# Antibody side-chain swaps against a Streptomyces carrier domain-containing protein

Target, a carrier domain-containing protein from Streptomyces: MAEVRDQIRSFIIKEILKGGSEDDLADDLNLRESGVLNSLATMQLVTFIEDEFGIDVALHDPRLHFTTVTHLTQYVKDRQAQPDER

Starting antibody Fv, numbered sequentially along each chain: VH: QVQLLESGGKLVKPGGSLRLSCAASGFTFSRYSMIWIRQAPGKGLEWISYISVVRNQTIYADSLMGRFTISRDNAKNSLYLQMNSLRTEDTAVYYCARAPNGLDPETGELKYDGHWGQGTLVTVSS VL: DIVMTQSPLSLPVTPGEPASISCRSSQSLLLFKFMTLLEWYLQKPGQSPQLLIYLEDIRASGVPDRFSGSGSGTDFTLKISRVEAEDAGVYYCMQSLEDPRTFGGGTKVEIK

Co-folded model of the target and the binder:
């Protein structure tokens, strides 16, 4: 099931890239170094992840997971399997 | 092996123009954002320009005052820096560098490794 | 632009001894609560710079574990637990929070 991946990709393409081709966003592309995420866009993406999936991103050192769509997707899936205890 | 080879550095008079090239090999050039960094003799590093892999977005350091243009040709695996209206303070070694892009397919880890060329010397002098 | 200030300018070190290099930014490099966008580079004599540390404290591929980074938003430290002769060179911090990215002025580590 790729629902999480597709939701993350859809948000980036529609809201950060303001439309465009699915080919602009490879899943293994480094989001910051590729030019997809500046600091503002990173804040928007974090807010989307927290709101859409009910995750507090700061609770689990996410630095290596906010790098590619692949890593971010796996991070969200892992958090869904072990929900925050707040 | 990843290799980046800058060329085109030479002596130029103030007000002149010069185009630097960076030939890339050993990786899929079109999947990486590229950067120019310069180092004046005896001085520190200055990040000066960037071109993204996504939509070829370009960024320039303010110190360039709009005089330089970064570009790339993915068919030729080449990065360029067009330098116009050169000044003595542009005298430097110019490096091209590759930004990291992706993850190791076997381990799943982010492959964060910087690769820089050897540099090419631009001298701007009367 | 974010100004990066390094100290000391020069650091003579006896092989086998620890070394500590400081970097200070003119504003916080913390993005959200978890990403500090600070890198460290080493330029060995006669070579181009190489990446040592990114995200404040994560070692780049192939960097020995004697190198470690730490910091607190605006104040950052690179430590070398036991300096080796090959560690000689100029160390630079760099912020990657905003463009243009900016380097510190460098710290020259000399082996005595």
């Amino acid at each position: 099931m790729a629902e999480v991946r597709d939701q993350i990709r859809s948000f980036i393409i529609k809201e950060i890239l303001k439309g465009g081709s699915e080919d602009d966003l490879a899943d293994d592309l480094n989001l910051r170094e590729s030019g997809v995420l500046n600091s503002l866009a990173t804040m928007q993406l974090v807010t989307f992840i927290e709101d859409e999936f009910g995750i507090d991103v700061a609770l689990h050192d996410p630095r290596l997971h906010f790098t590619t769509v692949t890593h971010l997707t796996q991070y969200v899936k892992d958090r869904q399997a072990q929900p925050d205890e707040r | 092996q990843v290799q980046l080879l800058e060329s085109g550095g030479k002596l130029v008079k103030p007000g002149g123009s010069l185009r630097l090239s960076c030939a890339a090999s050993g990786f899929t050039f079109s999947r990486y954002s590229m950067i120019w960094i310069r180092q004046a003799p005896g001085k520190g590093l200055e990040w000066i320009s960037y071109i993204s892999v996504v939509r070829n977005q370009t960024i320039y350091a303010d110190s360039l005052m709009g005089r330089f243009t970064i570009s790339r040709d993915n068919a030729k695996n080449s990065l360029y820096l067009q330098m116009n209206s050169l000044r003595t303070e542009d005298t430097a070694v110019y490096y091209c560098a590759r930004a990291p892009n992706g993850l190791d397919p076997e381990t799943g880890e982010l492959k964060y490794d910087g690769h820089w060329g050897q540099g090419t010397l631009v001298t701007v002098s009367s | 632009d974010i100004v990066m200030t390094q100290s000391p300018l020069s650091l003579p070190v006896t092989p086998g001894e620890p070394a500590s290099i400081s970097c200070r930014s003119s504003q916080s490099l913390l993005l959200f609560k978890f990403m500090t966008l600070l890198e460290w580079y080493l330029q060995k004599p006669g070579q181009s710079p190489q990446l040592l540390i990114y995200l404040e404290d994560i070692r780049a591929s192939g960097v020995p574990d004697r190198f470690s980074g730490s910091g607190s938003g605006t104040d950052f430290t690179l430590k070398i637990s036991r300096v080796e002769a090959e560690d000689a060179g100029v160390y630079y911090c760099m912020q990657s929070l905003e463009d243009p990215r900016t380097f510190g002025g460098g710290t020259k580590v000399e082996i005595k």

All structures and binding outcomes here are computational estimates, and none has been measured.

## 1. VH P100→M

Does VH P100→M weaken or strengthen predicted binding to the target?

Result: It weakens it. In the parent sequence, meaning the best design so far, this CDR-H3 proline rests against target E33. The methionine mutant has no reliable pose and is dropped. A long, flexible side chain may be a poor substitute for the compact ring.

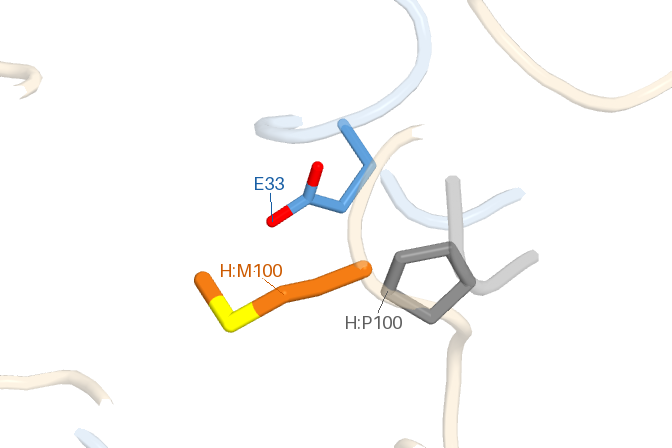
VH P100→M beside target E33, with the old side chain gray, the new one orange and the target's residues blue. Here and below, any dashes link polar atoms that lie close in one sampled model; the text counts only contacts that most of the models share.

## 2. VH P100→S

Which predicted bin fits VH P100→S: stronger binder, weaker binder or no change?

Result: Much weaker binder. Serine is small, yet this mutant also lacks a dependable pose. Size alone seems not to be the issue: proline probably both shapes the loop and supplies a surface against target E33. It stays.

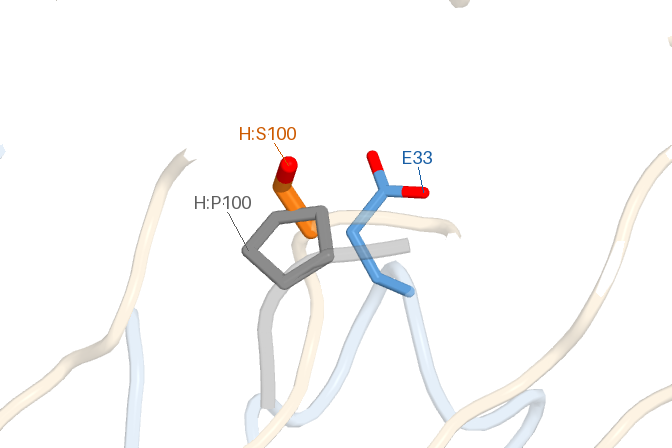
VH P100→S near target E33, with the mutant overlaid on the parent's pose.

## 3. VH R31→P and VH G102→Q

What happens to predicted affinity when VH R31→P and VH G102→Q are introduced together?

Result: It falls sharply. VH R31 forms a salt bridge with target D28, while VH G102 grazes target D28, N30 and T68. The mutant cannot be placed reliably and is discarded. Lost charge, a constrained backbone or crowding by glutamine could each contribute.

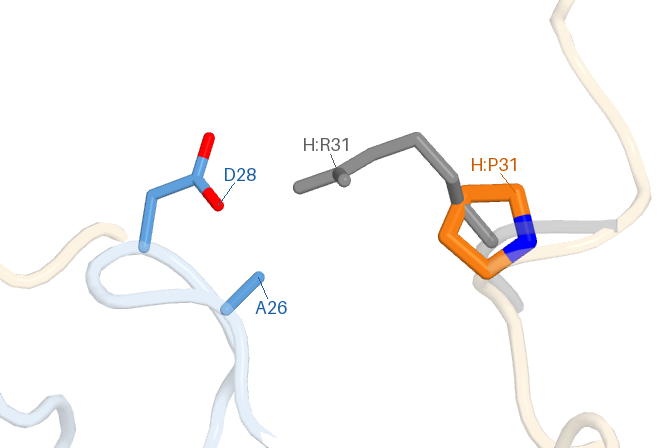
VH R31→P near target A26 and D28, superimposed on the parent's pose.

## 4. VH R31→T

Is VH R31→T expected to weaken or strengthen binding?

Result: Weaken, by a large margin. Threonine is short and neutral, so it cannot reproduce the salt bridge to target D28, and no convincing pose emerges. Arginine appears to help anchor CDR-H1 in this parent sequence, and it is retained.

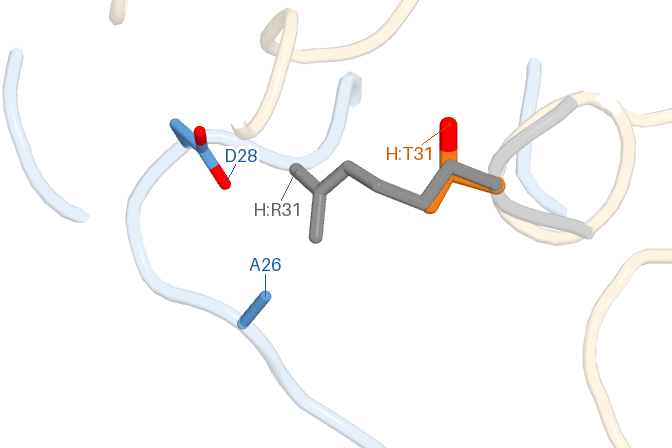
VH R31→T near target A26 and D28, laid over the parent's pose.

## 5. VH A99→I and VL L37→F

Do VH A99→I and VL L37→F together sort as a stronger binder, a weaker binder or no change?

Result: No appreciable change is predicted. Both larger side chains turn glancing contacts into packing, VH I99 against target E33 and VL F37 against target R32. Nearby contacts form too, but VH P100 loses its contact with target E33. Gains and losses may cancel, and the pair is not adopted.

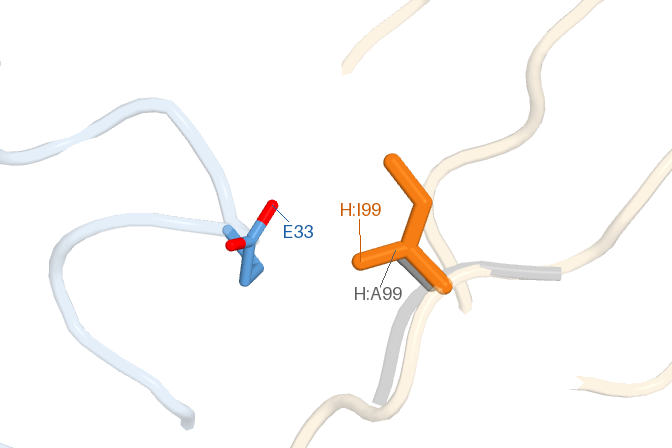
VH A99→I beside target E33.

## 6. VL F32→V

What happens to modelled affinity with VL F32→V?

Result: It rises. Valine covers the same helical target residues as phenylalanine: T42, M43 and V46. Meanwhile VH V53 gains a backbone hydrogen bond with target S34, and VL F34 reaches target R63. The smaller hydrophobic side chain may let the antibody settle more closely. This mutant becomes the parent sequence.

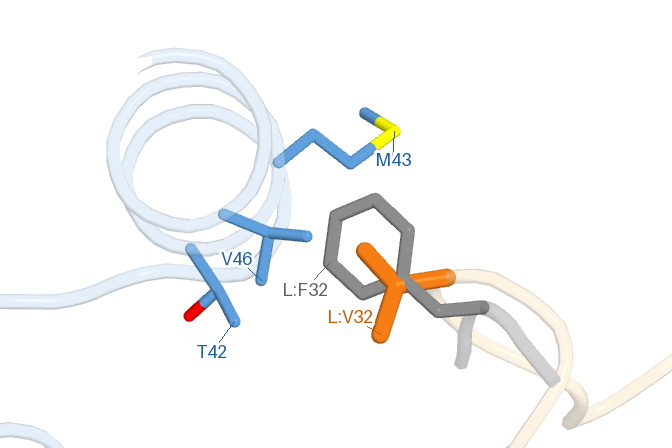
VL F32→V against target T42, M43 and V46.

## 7. VH V54→H and VL F34→E

Do VH V54→H and VL F34→E weaken or strengthen predicted binding?

Result: They weaken it greatly. In the parent sequence, VH V54 touches target V36 and shares a backbone hydrogen bond with target S34, while VL F34 lies against target V46, V57, P62 and R63. The mutant has no trustworthy pose and is dropped. Polar groups probably suit these largely nonpolar spots poorly, though neither swap is tested alone.

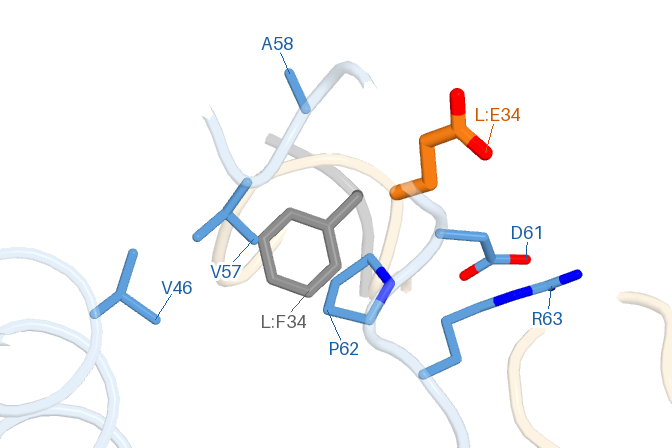
VL F34→E among target V46, V57, A58, D61, P62 and R63.

## 8. VL L97→S

Is VL L97→S predicted to give a stronger binder, a weaker binder or no change?

Result: Essentially no change. This CDR-L3 residue hydrogen-bonds to target S39 through its backbone, and serine does the same, which likely explains the tolerance. The parent sequence keeps leucine.

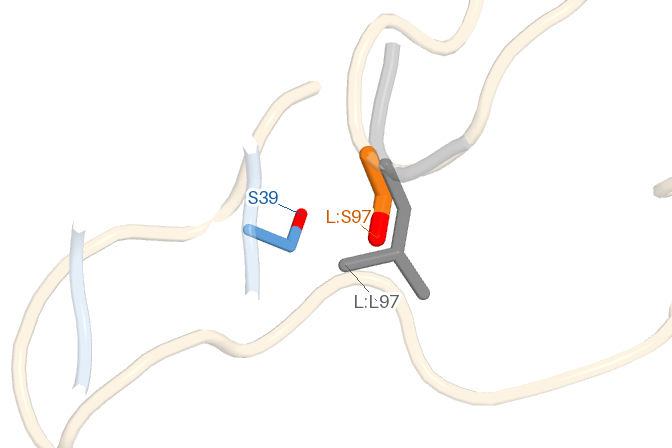
VL L97→S beside target S39.

## 9. VH R55→G

What happens to computed affinity when VH R55→G is introduced?

Result: It falls steeply. This CDR-H2 arginine hydrogen-bonds to the backbone of target L17 and G19, leans on L17 and pairs with target D24. Glycine has no side chain for those jobs and may also loosen the loop. No reliable pose remains, and arginine stays.

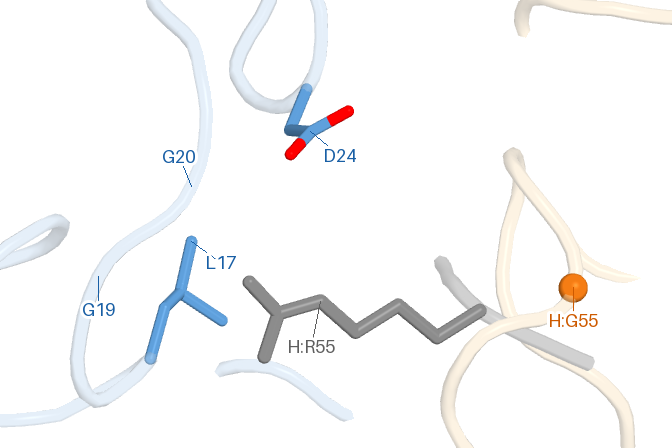
VH R55→G near target L17, G19, G20 and D24.

## 10. VL L37→F

Does VL L37→F by itself weaken or strengthen predicted binding?

Result: It strengthens it. Leucine only brushes target R32, whereas phenylalanine packs against it, and the VL L97 backbone gains a hydrogen bond to the same residue. An aromatic face is plausibly a better partner for arginine. In mutant 5, VH A99→I or the different parent may have masked the benefit. The swap joins the parent sequence.

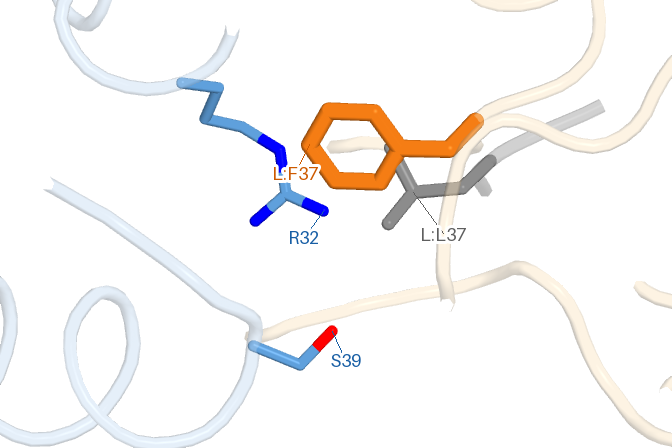
VL L37→F near target R32 and S39.

## 11. VL S96→I

Where does VL S96→I belong: stronger binder, weaker binder or no change?

Result: No real change is predicted. Serine and isoleucine both hydrogen-bond to target R32 through the backbone, and the added bulk finds no new contact. The parent sequence stands.

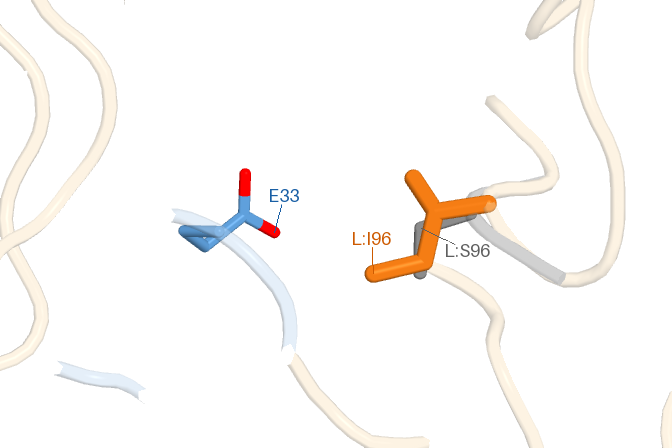
VL S96→I near target E33.

## 12. VH R55→D and VL R101→H

What happens to expected affinity with VH R55→D and VL R101→H?

Result: It falls a long way. Aspartate cannot donate the hydrogen bonds that VH R55 makes to the target backbone, and it brings negative charge near target D24. Histidine is shorter and mostly neutral, a poor replacement in the salt bridge from VL R101 to target E33. Either could explain the lack of a credible pose, and both are discarded.

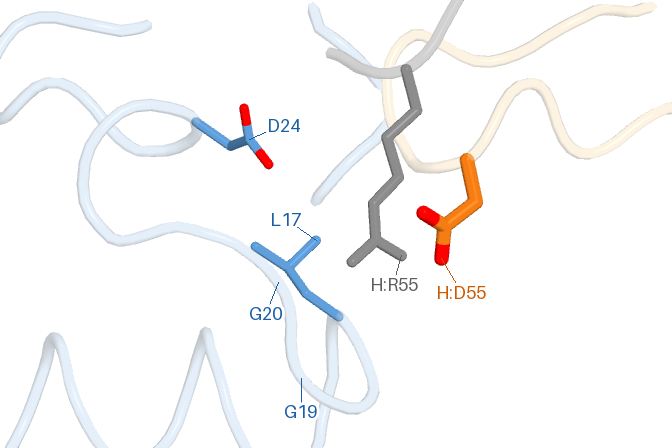
VH R55→D near target L17, G19, G20 and D24.

## 13. VH G114→H and VL S96→I

Do VH G114→H and VL S96→I weaken or strengthen modelled binding?

Result: They strengthen it greatly. The contacts do not explain why: VL I96 keeps the backbone bond to target R32, and VH position 114 has no lasting target contact before or after. Since VL S96→I alone is neutral in the same parent, histidine appears to matter, either by itself or with isoleucine, perhaps by shaping CDR-H3. Both swaps enter the parent sequence.

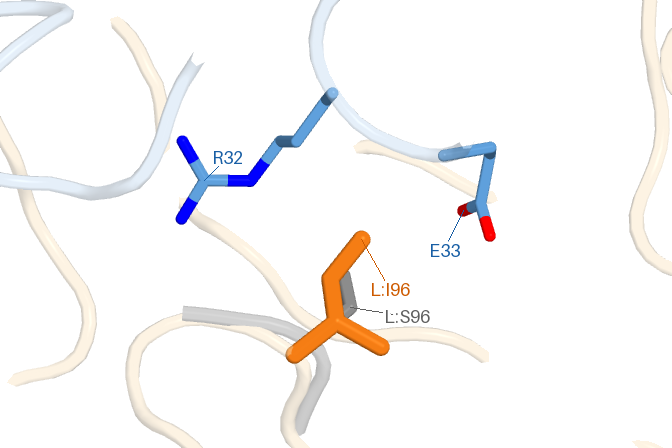
VL S96→I near target R32 and E33.

## 14. VH R31→M and VL L97→F

Which predicted bin takes VH R31→M with VL L97→F: stronger binder, weaker binder or no change?

Result: No clear change. VL F97 preserves the backbone bonds to target R32 and S39, while VH M31 gives up the salt bridge to target D28. That bridge is therefore not always essential, despite mutant 4. Methionine may be better tolerated than threonine, or phenylalanine or the improved parent may compensate. Neither swap is kept.

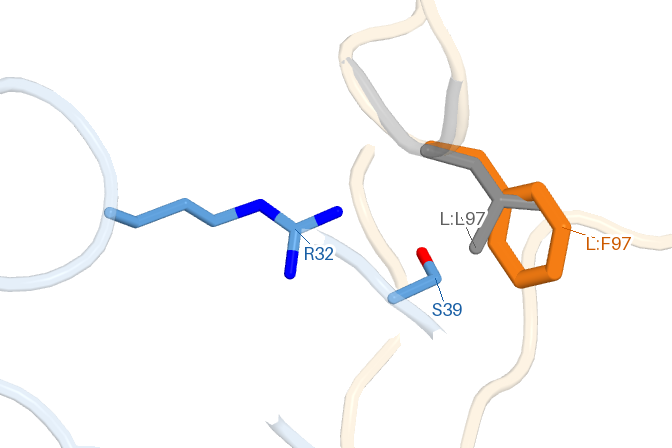
VL L97→F beside target R32 and S39.

## 15. VH G102→D

What happens to predicted affinity when VH G102→D is introduced?

Result: It falls. In the current parent sequence, glycine shares a backbone hydrogen bond with D28 in a target loop. Aspartate loses it, and VH L103 slips off target T68, although VH L110 gains contact with target N30. A side chain here may distort CDR-H3, and an acidic one may also repel target D28. Glycine stays.

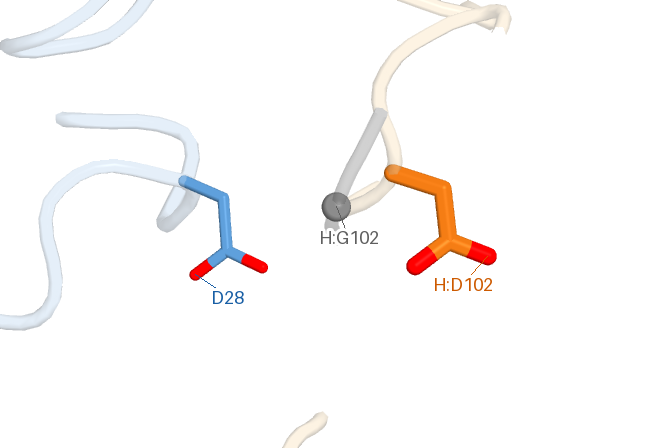
VH G102→D near target D28.

## 16. VH Y112→N

Does VH Y112→N weaken or strengthen computed binding?

Result: Neither; it is about steady. Tyrosine touches and hydrogen-bonds to target E33, whereas asparagine makes no persistent contact. A hydrogen bond to target S34 also shifts from VH V54 to VH Y50. Target E33 has several other partners, which may make tyrosine dispensable, but the swap is not adopted.

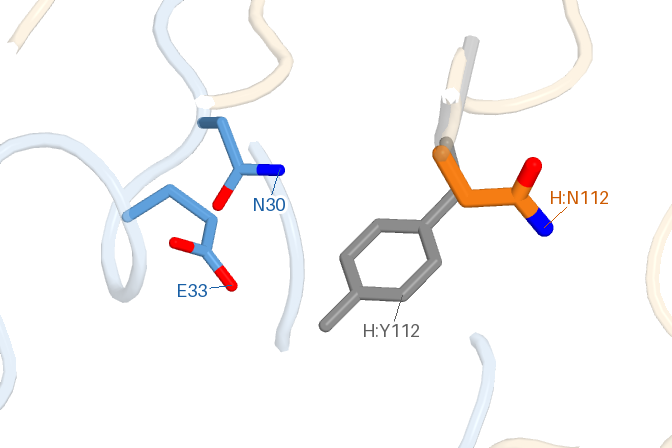
VH Y112→N near target N30 and E33.

## 17. VH S52→E and VL F37→W

Do VH S52→E and VL F37→W give a stronger binder, a weaker binder or no change?

Result: Little or no change is expected. Glutamate fits more closely against target S34 and G35 than serine does, and tryptophan maintains the packing against target R32. However, VH Y50 and VH R55 lose hydrogen bonds to target G35 and G19, respectively, possibly offsetting any gain. The parent sequence is unchanged.

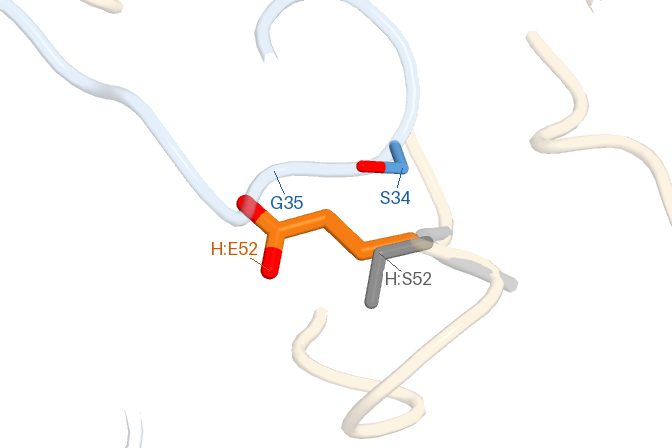
VH S52→E beside target S34 and G35.

## 18. VH L103→R

What happens to modelled affinity with VH L103→R?

Result: It drops sharply. This CDR-H3 leucine nestles among target D28, T68, T70 and H71, while arginine contacts only H71. Despite the nearby acid, the site seems to prefer a compact nonpolar group to a long, charged one. Leucine remains.

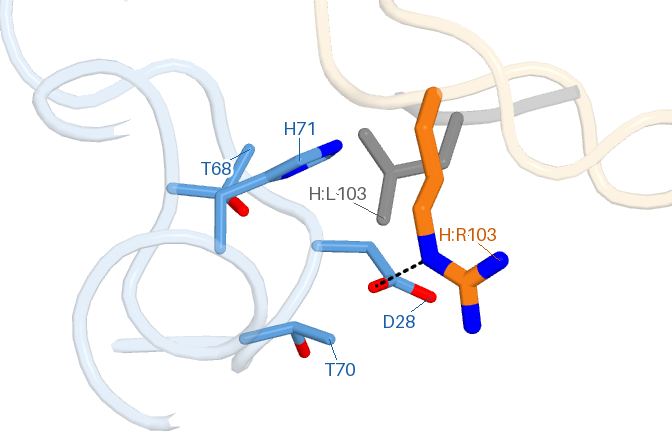
VH L103→R near target D28, T68, T70 and H71.

## What this target wants from a binder

The best design is mutant 13, which carries VH G114→H with VL F32→V, L37→F and S96→I and is predicted to bind far better than the start.

Its sequence: VH: QVQLLESGGKLVKPGGSLRLSCAASGFTFSRYSMIWIRQAPGKGLEWISYISVVRNQTIYADSLMGRFTISRDNAKNSLYLQMNSLRTEDTAVYYCARAPNGLDPETGELKYDHHWGQGTLVTVSS VL: DIVMTQSPLSLPVTPGEPASISCRSSQSLLLVKFMTFLEWYLQKPGQSPQLLIYLEDIRASGVPDRFSGSGSGTDFTLKISRVEAEDAGVYYCMQILEDPRTFGGGTKVEIK

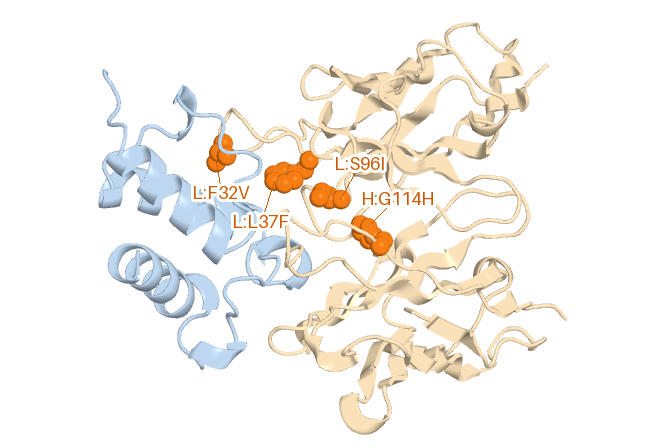
The final complex, with the target pale blue, the binder pale orange and side chains that differ from the start as orange spheres.

Around target R32 and E33, the predictions favor an aromatic ring at VL 37 and proline at VH 100, with VL R101 supplying a salt bridge. They also favor arginine at VH 55 for reaching the target backbone, glycine at VH 102 beside target D28, and leucine at VH 103. Arginine is the safest choice at VH 31, though its importance may depend on context.

Along the target's nonpolar surface at M43, V46 and V57, the favored design uses a small hydrophobic residue at VL 32 and keeps VL F34. VL 96 and 97 contact the target through their backbones and tolerate varied side chains. VH H114 with VL I96 is favored for reasons the contacts leave open.

The predictions argue against replacing VH R55 or VH P100, putting aspartate at VH 102 or arginine at VH 103, and making VH 54 and VL 34 polar together.